Interviewer: How does a binder hold a surface that mixes charged side chains, small nonpolar patches and exposed backbone, when water competes for every polar group? That is the problem on this stress-response A/B barrel domain-containing protein from Actinomycetota, and the binder is a nanobody.

The target sequence: MRRPVPGRAGPGRTLAGHSNEGKTMFRHVVLFTWAQEATEEQKAKIAEELRRLPGVISEIRAYTVGADAGVNPGNHQFAVVADFDDVDDYLVYRDHPAHQAVIAEHIKPVLASRAAAQFEV

The starting nanobody: QWQLVESGGGLVQAGGSLRLSCTASGFTGRIPLMGWYRQTAGNEREWVALILSDGSTDYADSVKGRFTISRDNAKNTVYLQMNSLKPEDTAVYYCTAVTDVDDWTLLKYWGQGTPVTVSS

Backbone model:
Amino acid sequence: MRRPVPGRAGPGRTLAGHSNEGKTMFRHVVLFTWAQEATEEQKAKIAEELRRLPGVISEIRAYTVGADAGVNPGNHQFAVVADFDDVDDYLVYRDHPAHQAVIAEHIKPVLASRAAAQFEV
Amino acid sequence: QWQLVESGGGLVQAGGSLRLSCTASGFTGRIPLMGWYRQTAGNEREWVALILSDGSTDYADSVKGRFTISRDNAKNTVYLQMNSLKPEDTAVYYCTAVTDVDDWTLLKYWGQGTPVTVSS
């Protein structure tokens, strides 16, 4: 069984609060499908608001947001991948007021379905 | 390689002002978001302010009206003007940059920190 070796050679600067040297990251993946009535403006606003979260929530180490490429039928329409140092940092993100506001104000009004998985990387 | 270099920290009396700066260099791609956090010993980092490349800003409630964030996109430099400083503003202040390394992925980077001490 091989241990993952993530991100060691990255930017070359020591980061305060920081260390993922020799440690795994905790990855949270969520997939969304929007209600039929969701507009392109509403979808774009969701992406915009999610992309602000790394600026407000210190525990986010990496954050990937994007629409499905449309290659296979039956895919969810939108993905968020968020990386944290550990599960406790993910819990801070989960319950963070800024994250909850994006969910309540932008996502829930147009959400048709949601799926999620979480794992160490 | 990339760098985030903070400056402007120091010792100041309550009611005084400081201006922090942070210059980002060596990043590939865009930097859509820069910001500031602070941390006191034994506590978690506290978000202070952010600024987007389009100039829009946001602030933590504890600093609104006293702190102003600004940005020079040509220099990839963010500033934090801190006025009416209080002893509770004493902390190590960290610059952050969030890069858009491709159309999908945002990566967050931290500076080394610059200490600010506000004496009563």

Designer: It has to replace that water with partners of suitable shape and chemistry. Every structure and binding verdict here comes from prediction, not measurement. Residues are numbered sequentially along each chain, not by an antibody scheme.

Interviewer: Would W104V, in the binder's CDR3, be a gain or a loss for binding?

Designer: A predicted gain, so it becomes the current lead. Tryptophan lies against target T64, V65 and G66. Valine packs only against T64 but keeps the backbone hydrogen bond with V65, and the pose shifts. A beta-branched residue may suit this strand-like pairing.

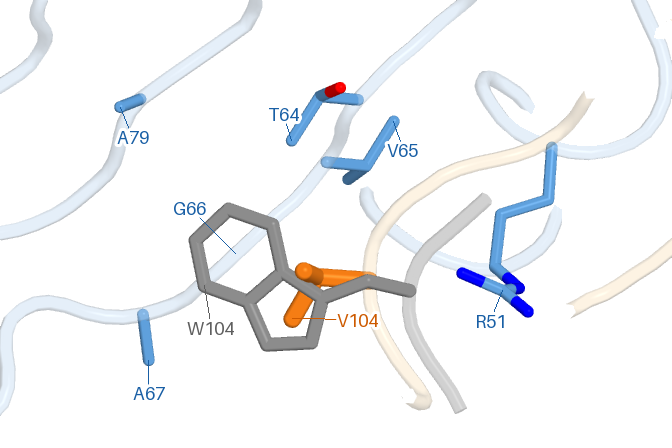
W104V, with the old side chain gray, the new one orange, and target residues including T64, V65 and G66 blue. Each close-up shows one of several predicted models, with close polar atoms joined by dashes; some don't hold up in repeat predictions, and the text doesn't count them.

Interviewer: Is the CDR2 mutant L52F predicted to be the better binder?

Designer: No, predicted far worse. Leucine rests against target R52, whereas the mutant cannot be placed reliably. The ring may be hard to accommodate in this version of the binder.

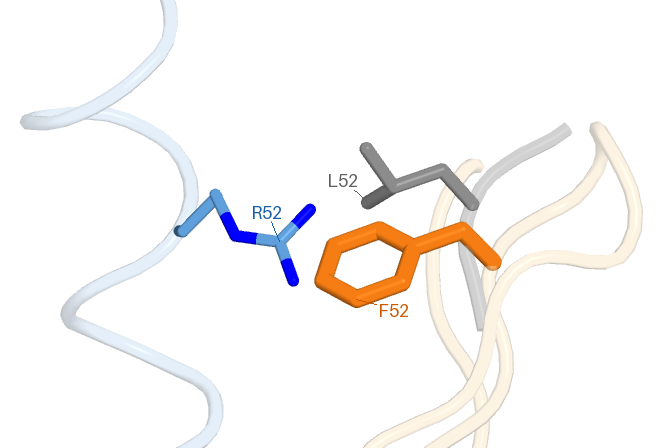
L52F beside target R52.

Interviewer: How would binding shift if CDR2 took on L50R?

Designer: It is expected to weaken sharply. Binder L50 covers target G55, and with arginine no dependable complex emerges. Glycine offers a close backbone surface but no countercharge, so burying arginine there is probably costly.

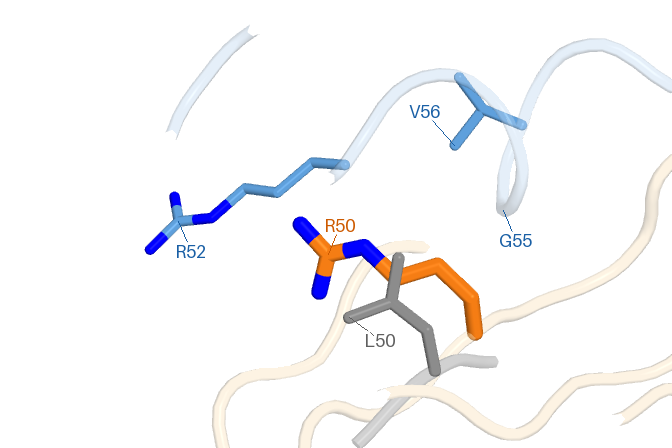
L50R near target R52, G55 and V56.

Interviewer: In what direction, if any, would L52E/S56E/L106W/Y109L move binding?

Designer: Steeply downward, by prediction. In the current lead, CDR2's L52 meets target R52 and S56 grazes it. In CDR3, L106 packs against target R51 and Y63, while Y109 has no lasting contact. Glutamates near an arginine sound attractive, but the mutant's pose is uncertain and no substitution can be singled out.

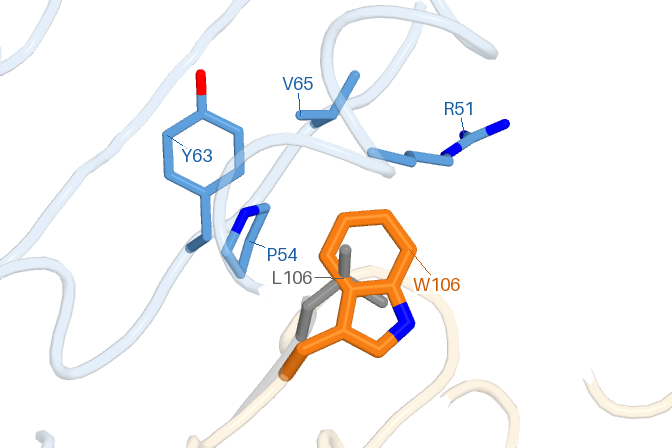
L106W among target R51, P54, Y63 and V65.

Interviewer: Does L106I alone strengthen or weaken the complex?

Designer: It greatly weakens the modelled complex. Besides packing, binder L106 pairs its backbone with target Y63. Isoleucine is equally large and nonpolar, yet gives no trustworthy pose, which suggests that the position of the branch matters.

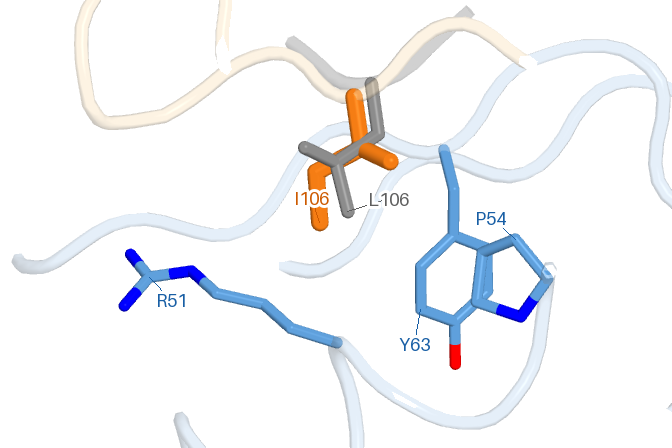
L106I with target R51, P54 and Y63.

Interviewer: Would P32Y, in CDR1, tighten or loosen the grip?

Designer: Tighten it, the prediction says, and it joins W104V in the current lead. Proline has no stable contact, while tyrosine lies against target R51, plausibly because aromatic rings pair well with arginine. As the pose adjusts, binder L33 leaves target R52, and binder Y37 loses its packing against target G55 and its hydrogen bond to V56.

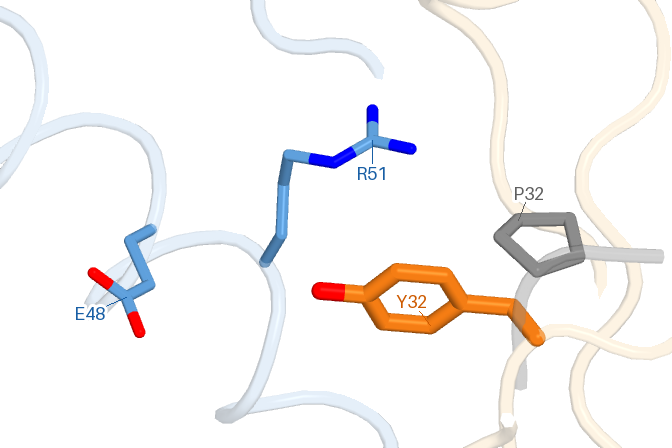
P32Y near target E48 and R51.

Interviewer: Would L33D/D103I/L106S be a gain or a loss?

Designer: A large predicted loss, with no credible pose. CDR1's L33 covers target G55, the backbone of CDR3's D103 bonds to target R51, and binder L106 now touches target R51, P54 and Y63. Making both leucines small and polar probably removes useful packing, though the three effects cannot be separated.

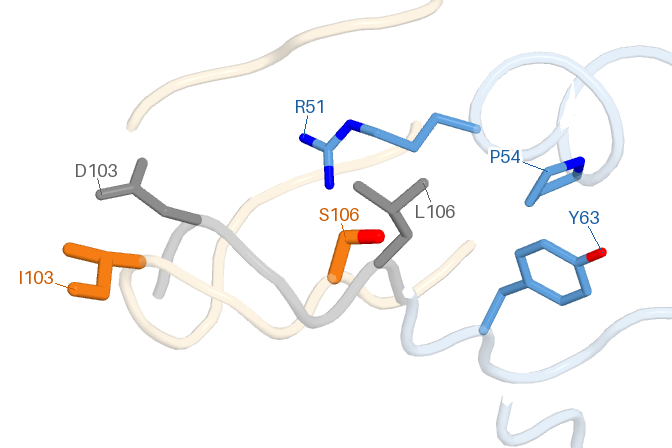
L106S and D103I overlaid on the earlier pose, with target R51, P54 and Y63.

Interviewer: Is the CDR1 mutant G29N predicted to bind better?

Designer: No, predicted comparable, so the current lead stays. Neither residue holds a contact with the target. In a shifted pose, binder Y37 regains its bond to target V56, while binder V104 and K108 lose packing against target T64 and P54, respectively. These changes may cancel.

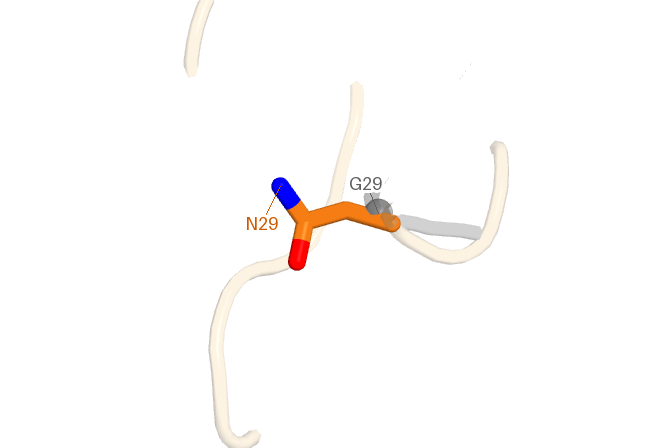
G29N, with no target residue close enough to draw.

Interviewer: How would binding shift with D103E/L107I/K108H/Y109F, all in CDR3?

Designer: It would likely weaken a great deal, and the predicted placement becomes unreliable. Binder D103 bonds to target R51, L107 rests on target A62, and Y109 brushes target A9. Binder K108 hydrogen-bonds to the backbone of target P54 and I57. Histidine is shorter and mostly neutral, making it a plausible but unproven culprit.

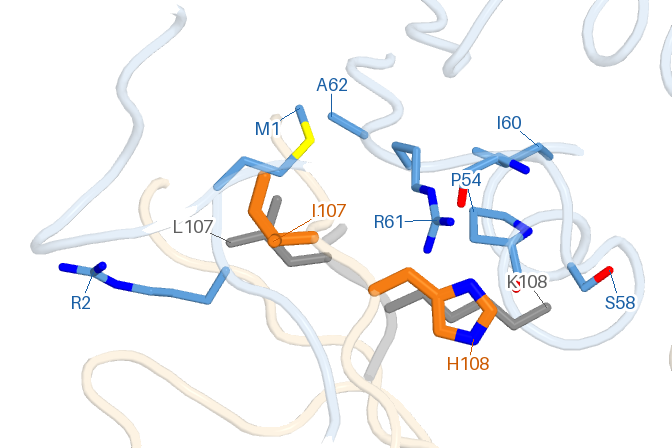
K108H and L107I with target residues including P54, S58, R61 and A62.

Interviewer: Which way, if any, would R30K/Y32D/S56M/Y109F move binding?

Designer: Far downward in the prediction. Binder D32 trades the ring's packing for a salt bridge with target R51. Binder M56 and F109 replace glancing contacts with packing against target R52 and A16, and position 30 stays unengaged. Losing the tyrosine may hurt, as may a shift that brings binder R45 near target R8, but the contacts do not fully explain the drop.

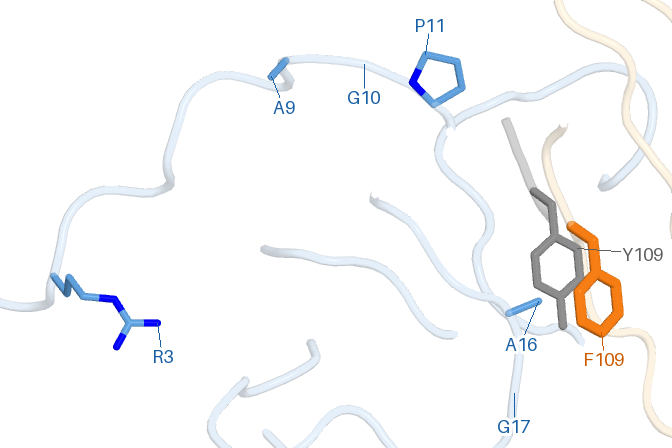
Y109F near target residues including A9, P11 and A16.

Interviewer: Does D100R, in CDR3, strengthen or weaken the complex?

Designer: It weakens it, as modelled. A salt bridge with target R51 gives way to two positive side chains lying together, a likely penalty. The pose shifts, and binder D103 loses its bond to R51, although binder V104 gains packing against target V65.

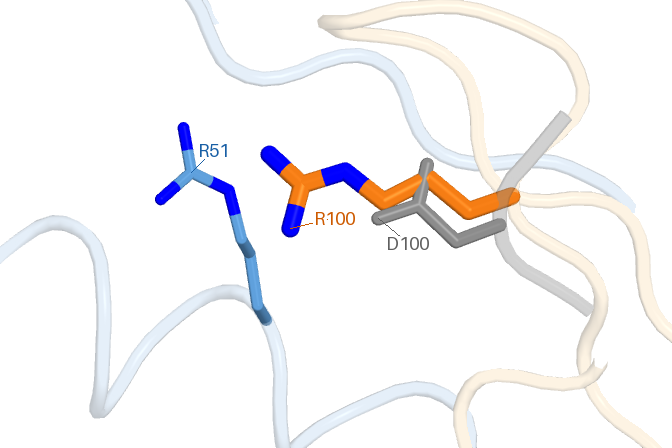
D100R beside target R51.

Interviewer: Would L50W/V98A/T105S/L106H tighten or loosen the grip?

Designer: It is expected to loosen it severely, and no clear pose emerges. Binder L50 covers target G55, CDR3's V98 and L106 both meet target P54, and T105 skims target Y63 and T64. Resizing or polarizing so much of this face probably spoils its fit.

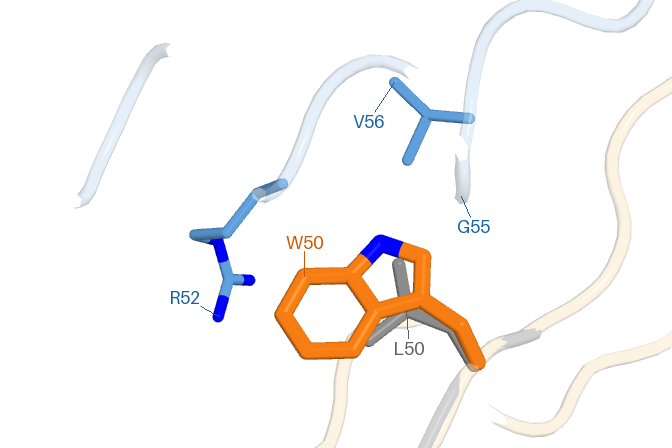
L50W overlaid on the earlier pose, with target R52, G55 and V56.

Interviewer: Is Y32E/L107D/K108T a gain or a loss?

Designer: A heavy predicted loss. It removes the ring on target R51, the leucine on target A62 and the lysine that reaches the target's backbone. The new acids apparently cannot compensate despite nearby arginines, though without a reliable pose that remains an inference.

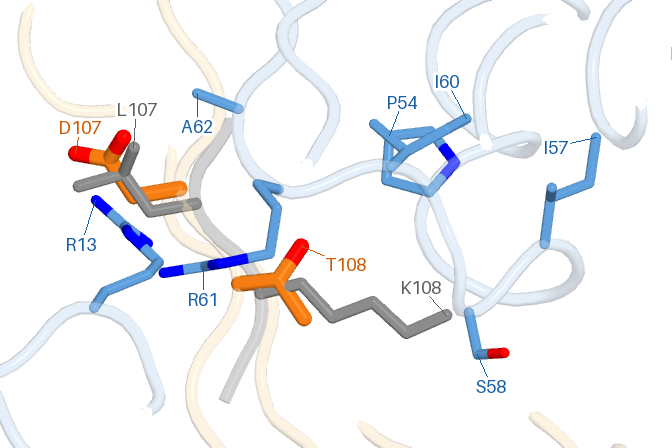
K108T and L107D with target residues including P54, I57, R61 and A62.

Interviewer: Is L33Y/L50E/K108L predicted to be the better binder?

Designer: No, predicted much worse, with its placement unresolved. Both binder leucines over target G55 change, one to a bulky ring and one to a charge. Leucine at binder position 108 also lacks lysine's hydrogen-bonding amine. Any of these could contribute.

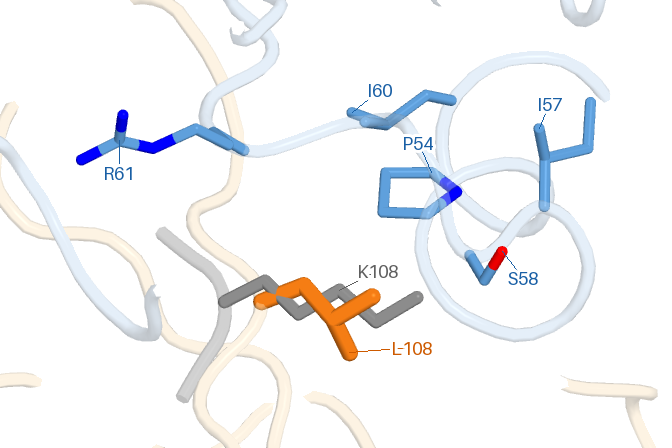
K108L overlaid on the earlier pose, with target P54, I57, S58, I60 and R61.

Interviewer: How would binding shift if the binder took on G29N/L52F/L107I?

Designer: It is predicted to strengthen, and all three enter the current lead. Binder N29 stays off the target, F52 takes over leucine's packing against target R52, and I107 only grazes target R61 and A62. In the shifted pose, binder K108 gains a bond to the backbone of target S58, and binder Y37 recovers its lost contacts with target G55 and V56. Binder W47 loses a bond to target G55, and V104 slips off target T64.

Earlier, L52F alone is predicted to be very harmful, G29N alone is neutral, and L107I belongs to a losing set. The surrounding sequence, which now includes Y32, seems to matter, and no single substitution earns the credit.

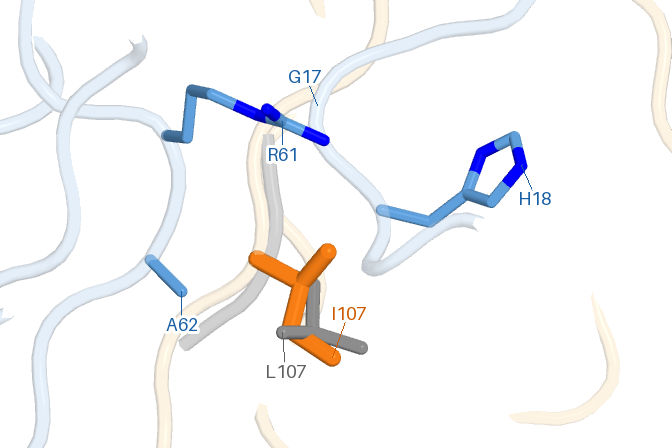
L107I in an overlay with target G17, H18, R61 and A62.

Interviewer: In what direction, if any, would T57I/T99V/D100R/D103P move binding?

Designer: Upward, by prediction, and the whole set is carried forward. Binder positions 57 in CDR2 and 99 in CDR3 make no persistent contact before or after. R100 again replaces a salt bridge with a like charge near target R51, which P103 only brushes, as the aspartate does in the preceding lead. Binder V104 now packs along target T64, V65 and G66, while binder Y37 lets go of target V56. Proline and valine may shape CDR3 well enough to offset the repulsion, but neither is tested alone.

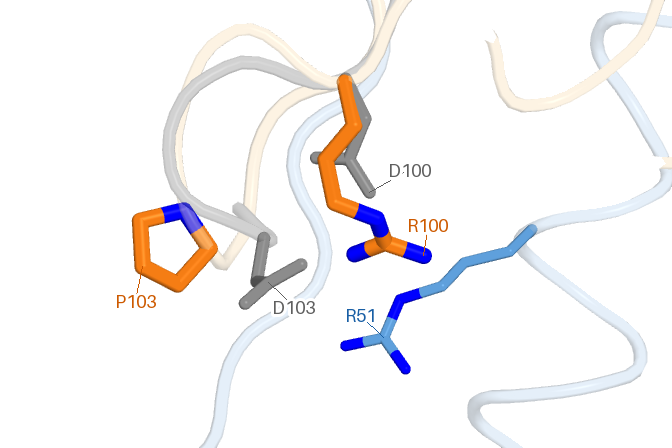
D100R and D103P beside target R51.

Interviewer: Does L50K strengthen or weaken the complex?

Designer: It weakens the computed complex substantially. Lysine still covers target G55, but the pose moves: binder Y32 leaves target R51, and binder Y37 and K108 lose their bonds to target S58. As with arginine, a charge seems poorly tolerated here.

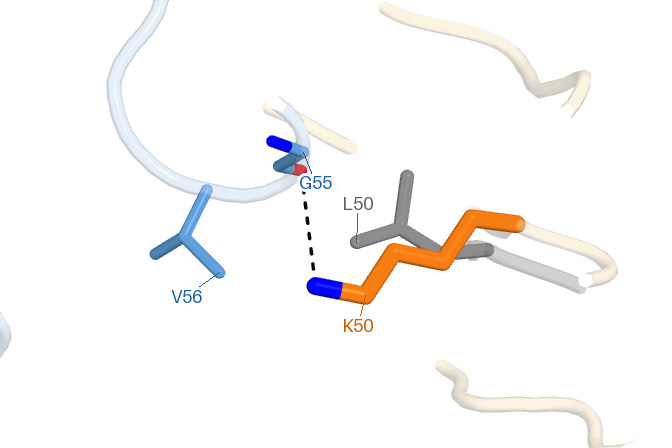
L50K near target G55 and V56.

Interviewer: Would N29F/F52L/S56P tighten or loosen the grip?

Designer: Loosen it considerably, the prediction says. Binder position 29 remains out of contact, L52 only skims the target R52 that phenylalanine packs against, and P56 loses serine's light touch there. With the pose shifted, binder V104 leaves target G66, and binder K108 loses bonds to target S58 and I60. Proline may distort CDR2, but the causes are entangled.

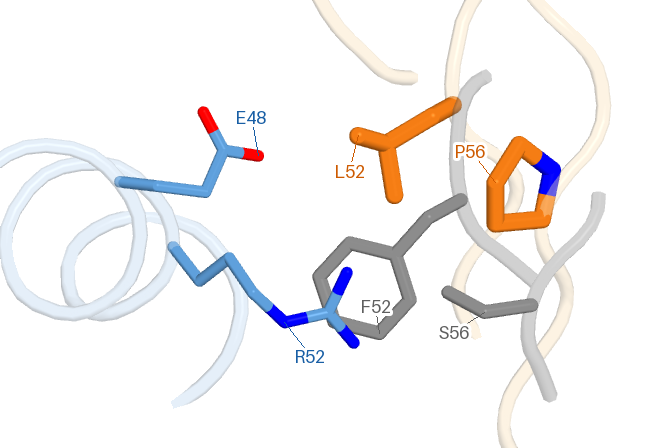
F52L and S56P near target E48 and R52.

Interviewer: Which design comes out best overall?

Designer: The one carrying G29N/P32Y/L52F/T57I/T99V/D100R/D103P/W104V/L107I. It is predicted to bind far better than the starting nanobody, and its interface is modelled with confidence.

Its sequence: QWQLVESGGGLVQAGGSLRLSCTASGFTNRIYLMGWYRQTAGNEREWVALIFSDGSIDYADSVKGRFTISRDNAKNTVYLQMNSLKPEDTAVYYCTAVVRVDPVTLIKYWGQGTPVTVSS

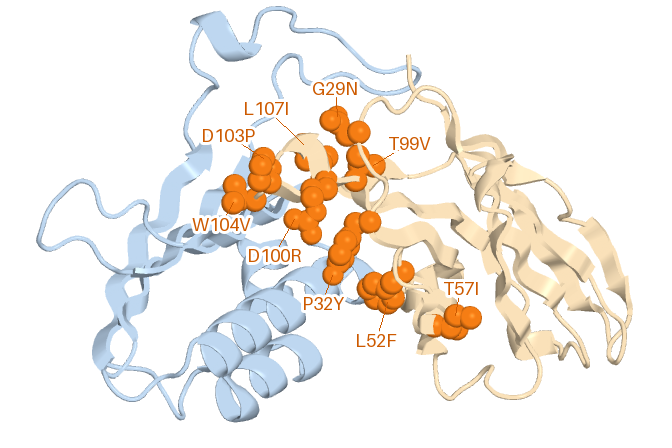
The whole final complex, with the target pale blue, the binder pale orange, and side chains that differ from the start as orange spheres.

Interviewer: So what does this target want from a binder?

Designer: The predictions favor a CDR3 that pairs with the target's strand, with binder positions 104, 106 and 108 bonding backbone to backbone with target V65, Y63 and R61. They prefer valine to tryptophan at 104, and leucine even to isoleucine at 106. Lysine at 108 reaches the backbone of target P54, I57, S58 and I60. Every mutant replacing it fares badly, though each also carries other substitutions.

Along the target's helix, they favor uncharged cover: binder L33 and L50 over target G55, and V98 against target P54. Target R51 takes an aromatic partner in binder Y32. Target R52 forms a salt bridge with binder D58 and meets binder F52, a ring favored only in combination. From the framework, Y37 bonds to target backbone, while W47 and W110 rest against target V56 and S58.

They argue against a charge at binder position 50, against reshaping L106, and against adding acids simply because the target displays arginines. They also favor judging substitutions in context, since L52F and D100R each lower predicted binding alone, yet both belong to the best design.